A binder for large ribosomal subunit protein bL21 faces a mixed chemical problem at this site. Greasy side chains on β-strands lie beside charged residues and loops with exposed backbone groups, and a binder must cover the former without leaving the latter short of water or hydrogen-bond partners. All structures and binding outcomes described here are computed, and none comes from an experiment.

Target sequence: MYAVFISGGKQYRVVKNQIIRLEKLNSPLGTTIEFDKILMLFDKDSIKIGTPFVEGGTIKAHIQNHGRLKKIKIIKFNRRKHYKKQQGHRQYFTDVKIIDINSIKGEV

Starting design, a 69-residue helical minibinder: PRYLRMFTRRDERMPDEALANVVRVMQMLKAEGMSNKRIFRLALRIMERAGQQGDFTYENLERLARELQ

Every replacement is in the binder. Each trial is built on, and compared with, the running best, initially the starting design.

## Trial 1: Lys30, Ile39 and Phe40

The replacements are lysine 30 to glutamate in helix 2, with isoleucine 39 to valine and phenylalanine 40 to tyrosine in helix 3. Lys30 lies against target Ile49 and Thr51, Ile39 against Ile49, and Phe40 against Ile47. The variant is predicted to bind much more weakly and has no reliable pose. Shortening both side chains around Ile49 may uncover it, though the replacements are not separated.

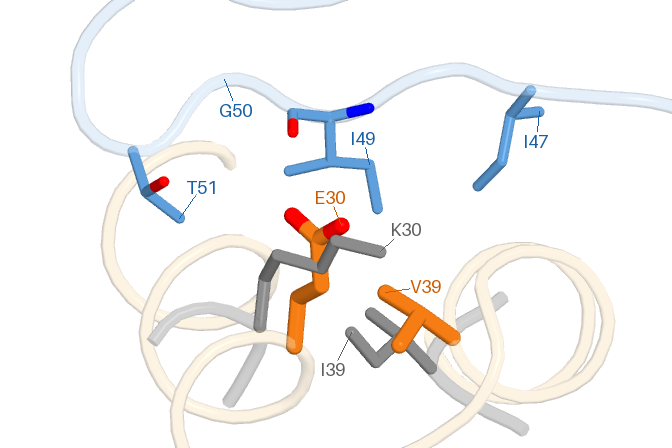
Lysine 30 to glutamate and isoleucine 39 to valine, with old side chains gray, new ones orange, and target residues, including Ile49 and Thr51, blue. Dashes in these pictures mark polar contacts in a single prediction; the description keeps to bonds found in a majority of the models.

## Trial 2: Glu12 and Phe40

This trial changes glutamate 12 to methionine in helix 1 and phenylalanine 40 to valine. Glu12 has no steady partner, while Phe40 rests on target Ile47. The predicted effect is positive, and both replacements are carried forward. Met12 now lies against target Arg13 and Val40 still meets Ile47, although binder Leu4 leaves target Tyr2. Methionine may suit the hydrocarbon stem of arginine, but either replacement could supply the gain.

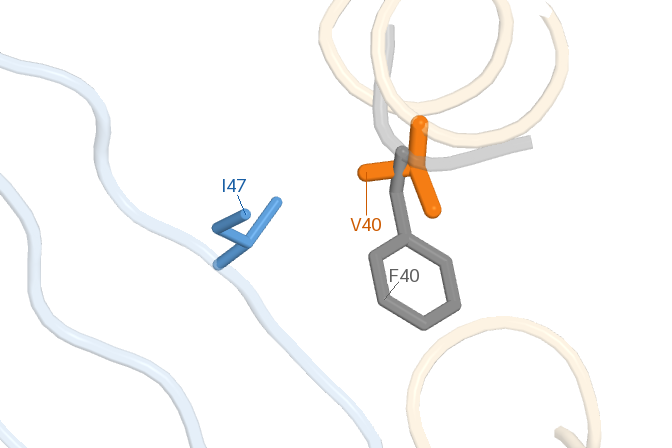
Phenylalanine 40 to valine beside target Ile47.

## Trial 3: Leu4, Ala20 and Gln27

Leucine 4 to arginine in helix 1 accompanies alanine 20 to leucine and glutamine 27 to methionine in helix 2. Leu4 covers target Lys44, Asp45 and Ser46, Ala20 grazes Gln11, and Gln27 hydrogen-bonds to the target backbone at Gly50 and Pro52. The calculation strongly disfavors the set and finds no convincing placement. One plausible cause is that methionine cannot reproduce the amide's hydrogen bonds.

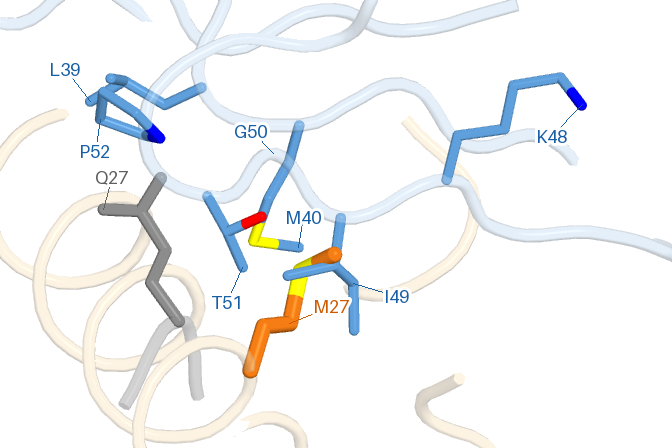
Glutamine 27 to methionine, overlaid on the earlier pose near target Gly50 and Pro52.

## Trial 4: Leu19

The lone replacement is leucine 19 to alanine, at a helix 2 position that only brushes target Gln11. The modelled interaction gets much weaker, leaving no dependable pose. So faint a contact does not explain the loss; leucine may instead support the binder's own fold.

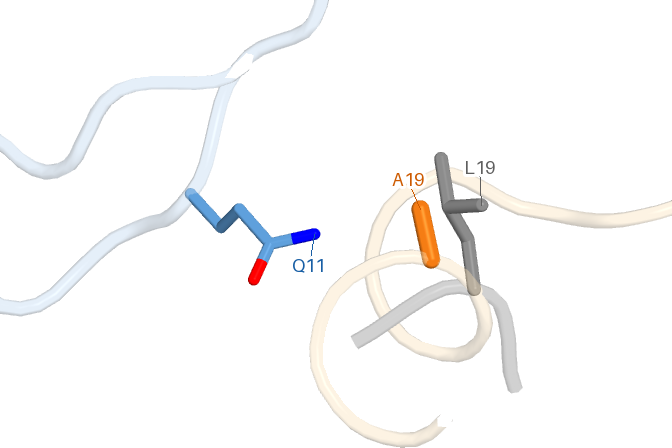
Leucine 19 to alanine, overlaid on the earlier pose near target Gln11.

## Trial 5: Leu4 and Asn36

Here leucine 4 to tyrosine joins asparagine 36 to tyrosine. Leu4 sits along target residues 44 to 46, while Asn36, in helix 3, touches target Ile47 and hydrogen-bonds to its backbone. This design is expected to be a far weaker binder, and its placement is uncertain. The rings may be too bulky, and the asparagine's hydrogen bond is probably lost.

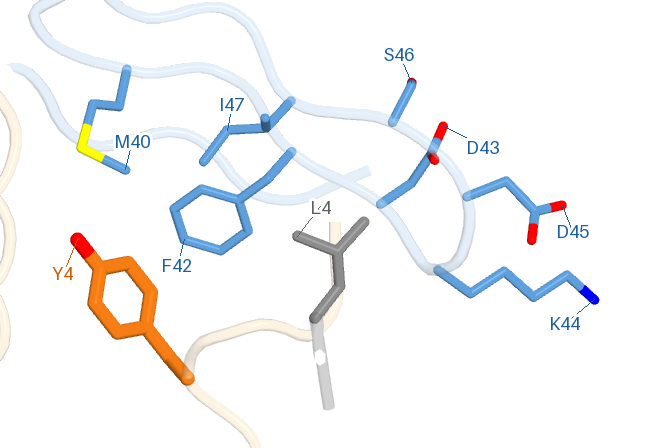
Leucine 4 to tyrosine, overlaid on the earlier pose near target Lys44, Asp45 and Ser46.

## Trial 6: Pro1

At the binder's N-terminus, proline 1 to serine replaces a ring that rests on target Asp45. The variant is predicted to bind more tightly and becomes the running best. Ser1 hardly reaches Asp45, but binder Leu4 gains target Phe42, binder Val23 gains target Gln11, and binder Asp11 hydrogen-bonds to target Tyr2. A more flexible terminus may let helix 1 settle closer.

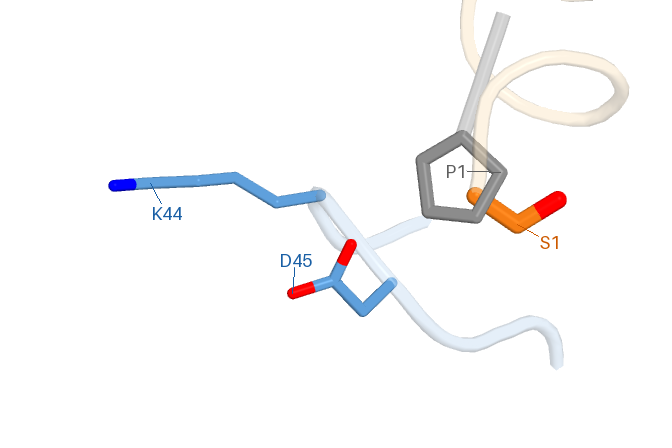
Proline 1 to serine beside target Lys44 and Asp45.

## Trial 7: Met26, Lys30 and Asn36

The replacements are methionine 26 to leucine in helix 2, lysine 30 to arginine and asparagine 36 to aspartate. Met26 covers target Met40, Lys30 covers Ile49 and Thr51, and Asn36 bonds to the Ile47 backbone. The predicted effect is strongly negative. All three keep their packing partners, but the hydrogen bond at position 36 disappears, and binder Leu4 loses Ile47. Aspartate lacks the amide's donor and may put a charge against a backbone carbonyl, though the other replacements could contribute.

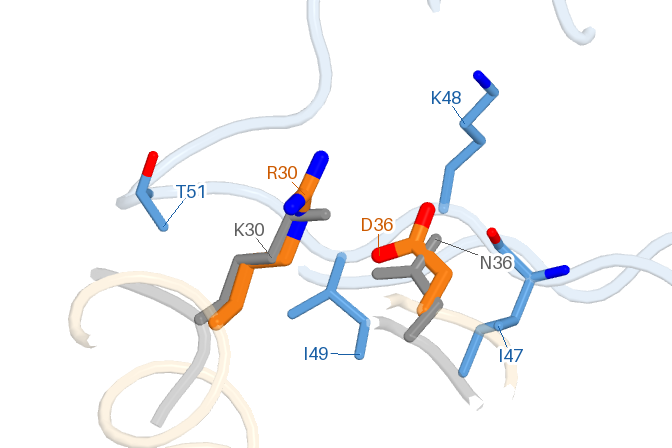
Lysine 30 to arginine and asparagine 36 to aspartate beside target Ile47, Ile49 and Thr51.

## Trial 8: Leu4 and Phe7

Helix 1 receives leucine 4 to isoleucine and phenylalanine 7 to asparagine. Both original residues touch target Phe42, and Leu4 also reaches Asp45, Ser46 and Ile47. The modelled interaction gets weaker. The binder shifts, neither new residue holds a steady contact, and Asp11 loses its bond to target Tyr2. Reduced nonpolar coverage probably loosens this helix.

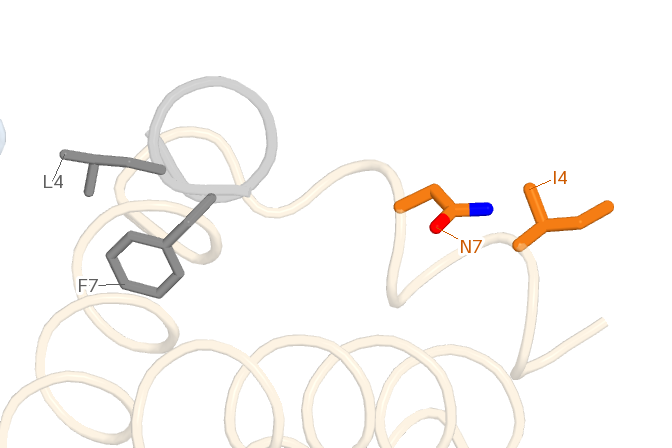
Leucine 4 to isoleucine and phenylalanine 7 to asparagine, with the old binder overlaid on the new pose.

## Trial 9: Leu19, Ala20 and Met26

This trial combines leucine 19 to histidine, alanine 20 to glutamine and methionine 26 to tryptophan. In the running best, Leu19 leans on target Arg13, Ala20 skims Gln11 and Met26 meets Met40. Binding is predicted to be much weaker, with no trustworthy pose. Polarity at position 19 or crowding at the other two could be responsible.

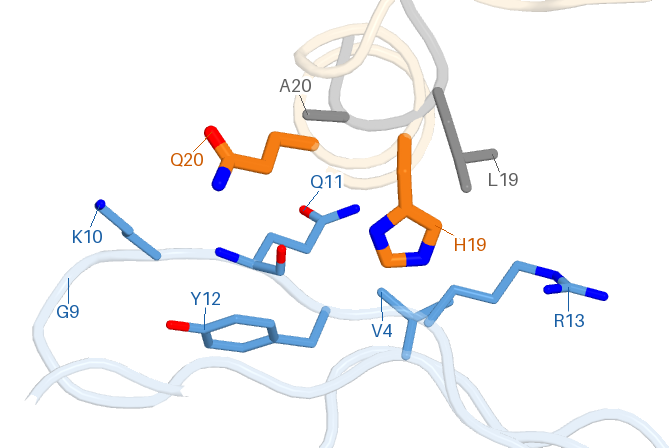
Leucine 19 to histidine and alanine 20 to glutamine, overlaid on the earlier pose near target Gln11 and Arg13.

## Trial 10: Phe7, Ala18 and Leu19

Phenylalanine 7 to tryptophan comes with alanine 18 to proline and leucine 19 to alanine. Phe7 contacts target Phe42 and Leu19 target Arg13, while Ala18 has no lasting partner. The set is heavily disfavored by the calculation, which yields no clear complex. Ala19 is already costly alone in trial 4, and proline may further disturb helix 2.

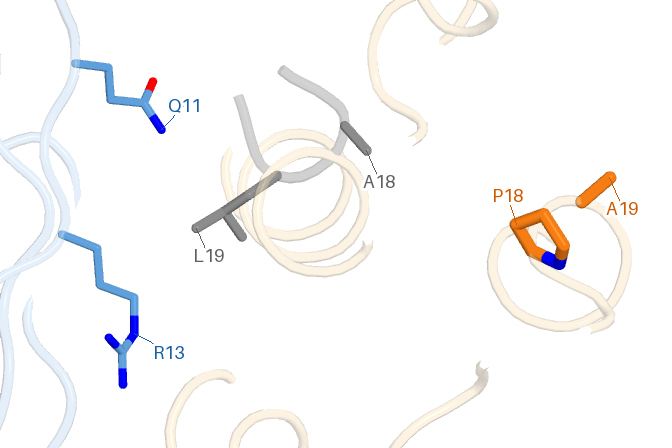
Leucine 19 to alanine and alanine 18 to proline, overlaid on the earlier pose near target Gln11 and Arg13.

## Trial 11: Asp11, Ala18 and Lys30

The replacements are aspartate 11 to leucine in helix 1, alanine 18 to proline and lysine 30 to alanine. Asp11 bonds to target Tyr2, Ala18 has no steady contact, and Lys30 spans target Ile49 and Thr51. A much weaker binder is expected, and its pose is unresolved. Proline may strain the helix, and alanine cannot cover as much surface as lysine, but no single cause is isolated.

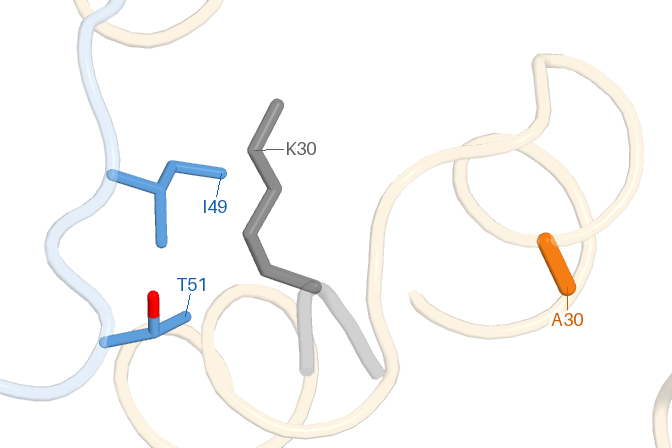
Lysine 30 to alanine, overlaid on the earlier pose near target Ile49 and Thr51.

## Trial 12: Val40

Valine 40 to methionine lengthens a side chain that sits on target Ile47. The predicted effect is negative. The methionine keeps that contact, but binder Leu4 trades target Asp45 and Ile47 for Lys44, and binder Val23 loses target Gln11. A longer chain may nudge the binder out of place, which is consistent with trial 2.

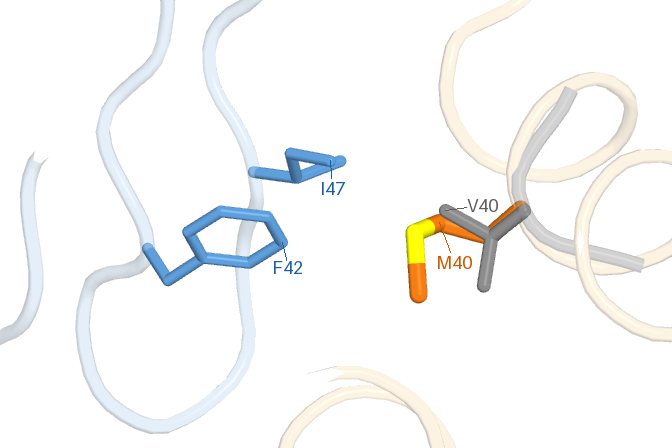
Valine 40 to methionine beside target Phe42 and Ile47.

## Trial 13: Leu19, Ala20 and Ile39

Leucine 19 to tyrosine, alanine 20 to serine and isoleucine 39 to leucine alter residues touching target Arg13, Gln11 (faintly) and Ile49, respectively. The modelled interaction gets far weaker, and no reliable arrangement emerges. The new shapes may fit poorly within the binder or against the target.

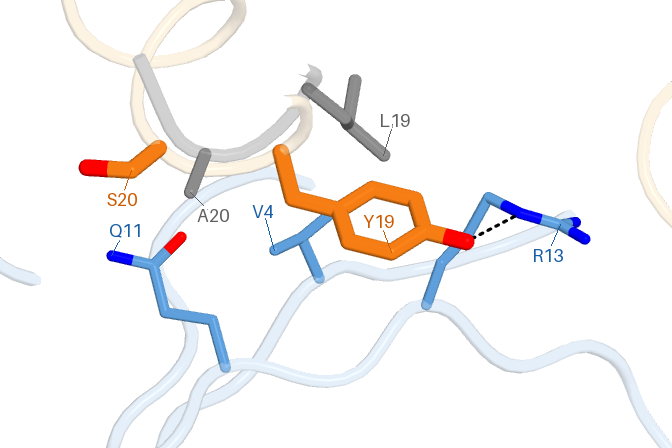
Leucine 19 to tyrosine and alanine 20 to serine with target Val4, Gln11 and Arg13.

## Trial 14: Gln27

Glutamine 27 to asparagine shortens by one methylene a side chain that lies on target Leu39 and bonds to the Gly50 and Pro52 backbone. The variant is predicted to bind much more weakly and cannot be placed with confidence. Since the amide remains, reach probably matters, as hydrogen bonds tolerate little change in distance.

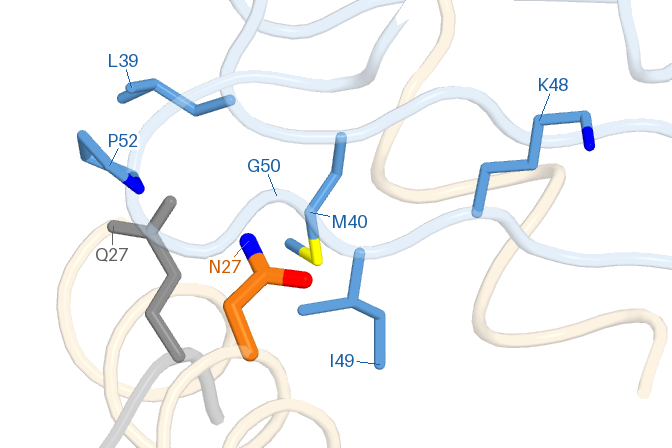
Glutamine 27 to asparagine, overlaid on the earlier pose near target Leu39, Gly50 and Pro52.

## Trial 15: Thr8 and Gln27

Threonine 8 to tyrosine in helix 1 is paired with glutamine 27 to tryptophan. Thr8 touches target Tyr2, and Gln27 holds the target loop at Gly50 and Pro52. The calculation strongly disfavors the pair and gives no settled pose. Losing the glutamine again is a likely cause, although either ring could also clash.

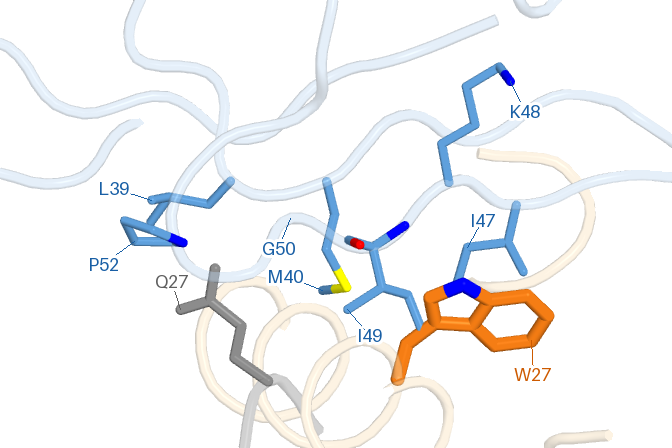
Glutamine 27 to tryptophan, overlaid on the earlier pose near target Leu39, Gly50 and Pro52.

## Trial 16: Phe7, Thr8 and Asp11

The replacements are phenylalanine 7 to leucine, threonine 8 to isoleucine and aspartate 11 to leucine. Phe7 rests on target Phe42, while Thr8 touches target Tyr2 and Asp11 hydrogen-bonds to it. The variant is predicted to bind much more tightly, and all three enter the running best.

Leu7 only grazes target Ile47, but Ile8 covers target Tyr2, Phe42 and Asp43. Leu11 also meets Phe42, and its backbone bonds to target Arg13, while binder Ser1 gains a backbone-to-backbone bond with target Lys44. Nonpolar coverage of the two aromatic rings plausibly outweighs the lost aspartate bond, though the credit belongs to the set. Leu11 also appears in trial 11, a reminder that a group's outcome is no verdict on each member.

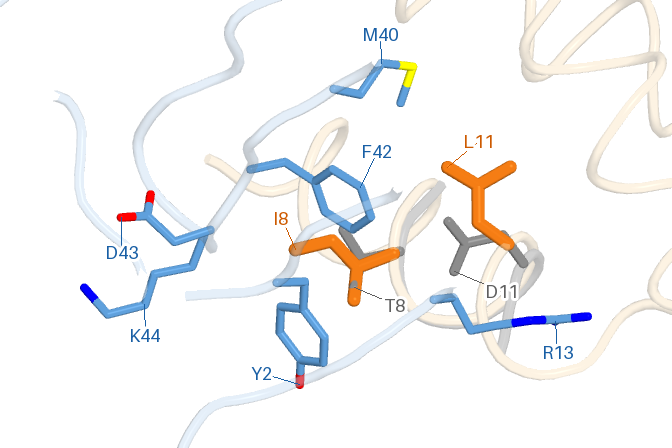
Aspartate 11 to leucine and threonine 8 to isoleucine beside target Tyr2, Arg13 and Phe42.

## Trial 17: Ser1, Leu7 and Met14

This trial makes serine 1 to glutamate, leucine 7 to methionine and, in the loop after helix 1, methionine 14 to tyrosine. Ser1 and Met14 bond through their backbones to target Lys44 and Arg13, respectively, and Leu7 brushes Ile47. The predicted effect is strongly negative, with no credible pose. Those contacts do not readily explain it, although glutamate might be repelled by target Asp43 and Asp45.

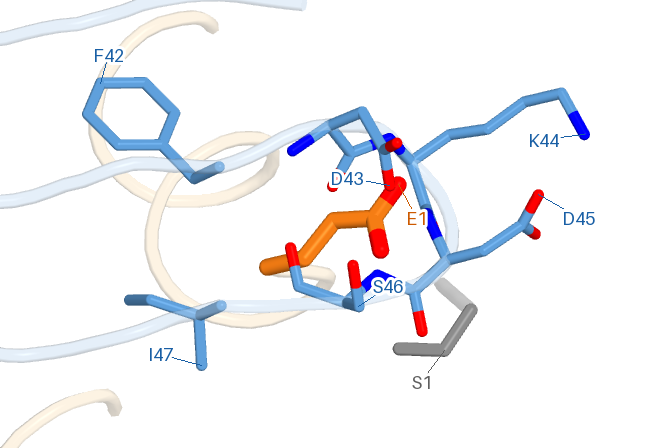
Serine 1 to glutamate, overlaid on the earlier pose near target Asp43, Lys44 and Asp45.

## The overall best and what the target wants

The design from trial 16 is the overall best and is expected to be a far stronger binder than the start. It carries Ser1, Leu7, Ile8, Leu11, Met12 and Val40, and its interface is modelled with confidence.

Final sequence: SRYLRMLIRRLMRMPDEALANVVRVMQMLKAEGMSNKRIVRLALRIMERAGQQGDFTYENLERLARELQ

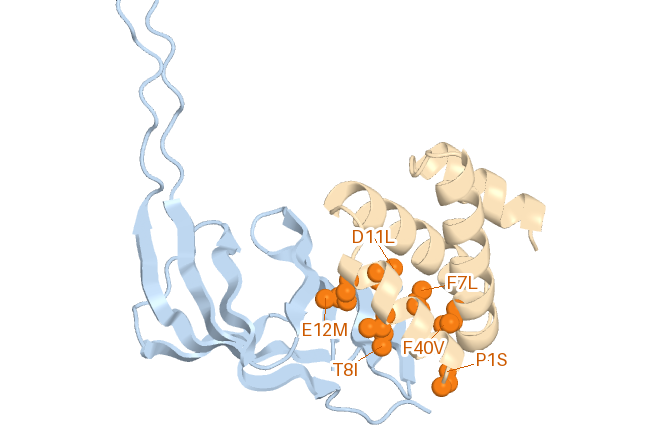
The final complex, with the target pale blue, the binder pale orange and side chains that differ from the start as orange spheres.

The predictions favor a nonpolar face on helix 1, with Leu4 along target residues 44 to 47 and Ile8, Leu11 and Met12 over target Tyr2 and Phe42. Binder Val23 and Met26 extend this coverage to target Leu39 and Met40, while Lys30, Ile39 and a compact Val40 cover target Ile49 and Ile47. Around this packing, the favored design uses the amides of Gln27 and Asn36 to bond to the target backbone, and surrounds target Arg13 with backbone hydrogen bonds, Leu19 and a salt bridge from Asp16.

Single replacements give the firmest advice: the predictions favor serine over proline at binder position 1, leucine over alanine at 19, glutamine over asparagine at 27 and valine over methionine at 40. The combined trials argue more tentatively against adding large aromatic rings at the interface, proline in helix 2, or acidic side chains at positions 1, 30 and 36.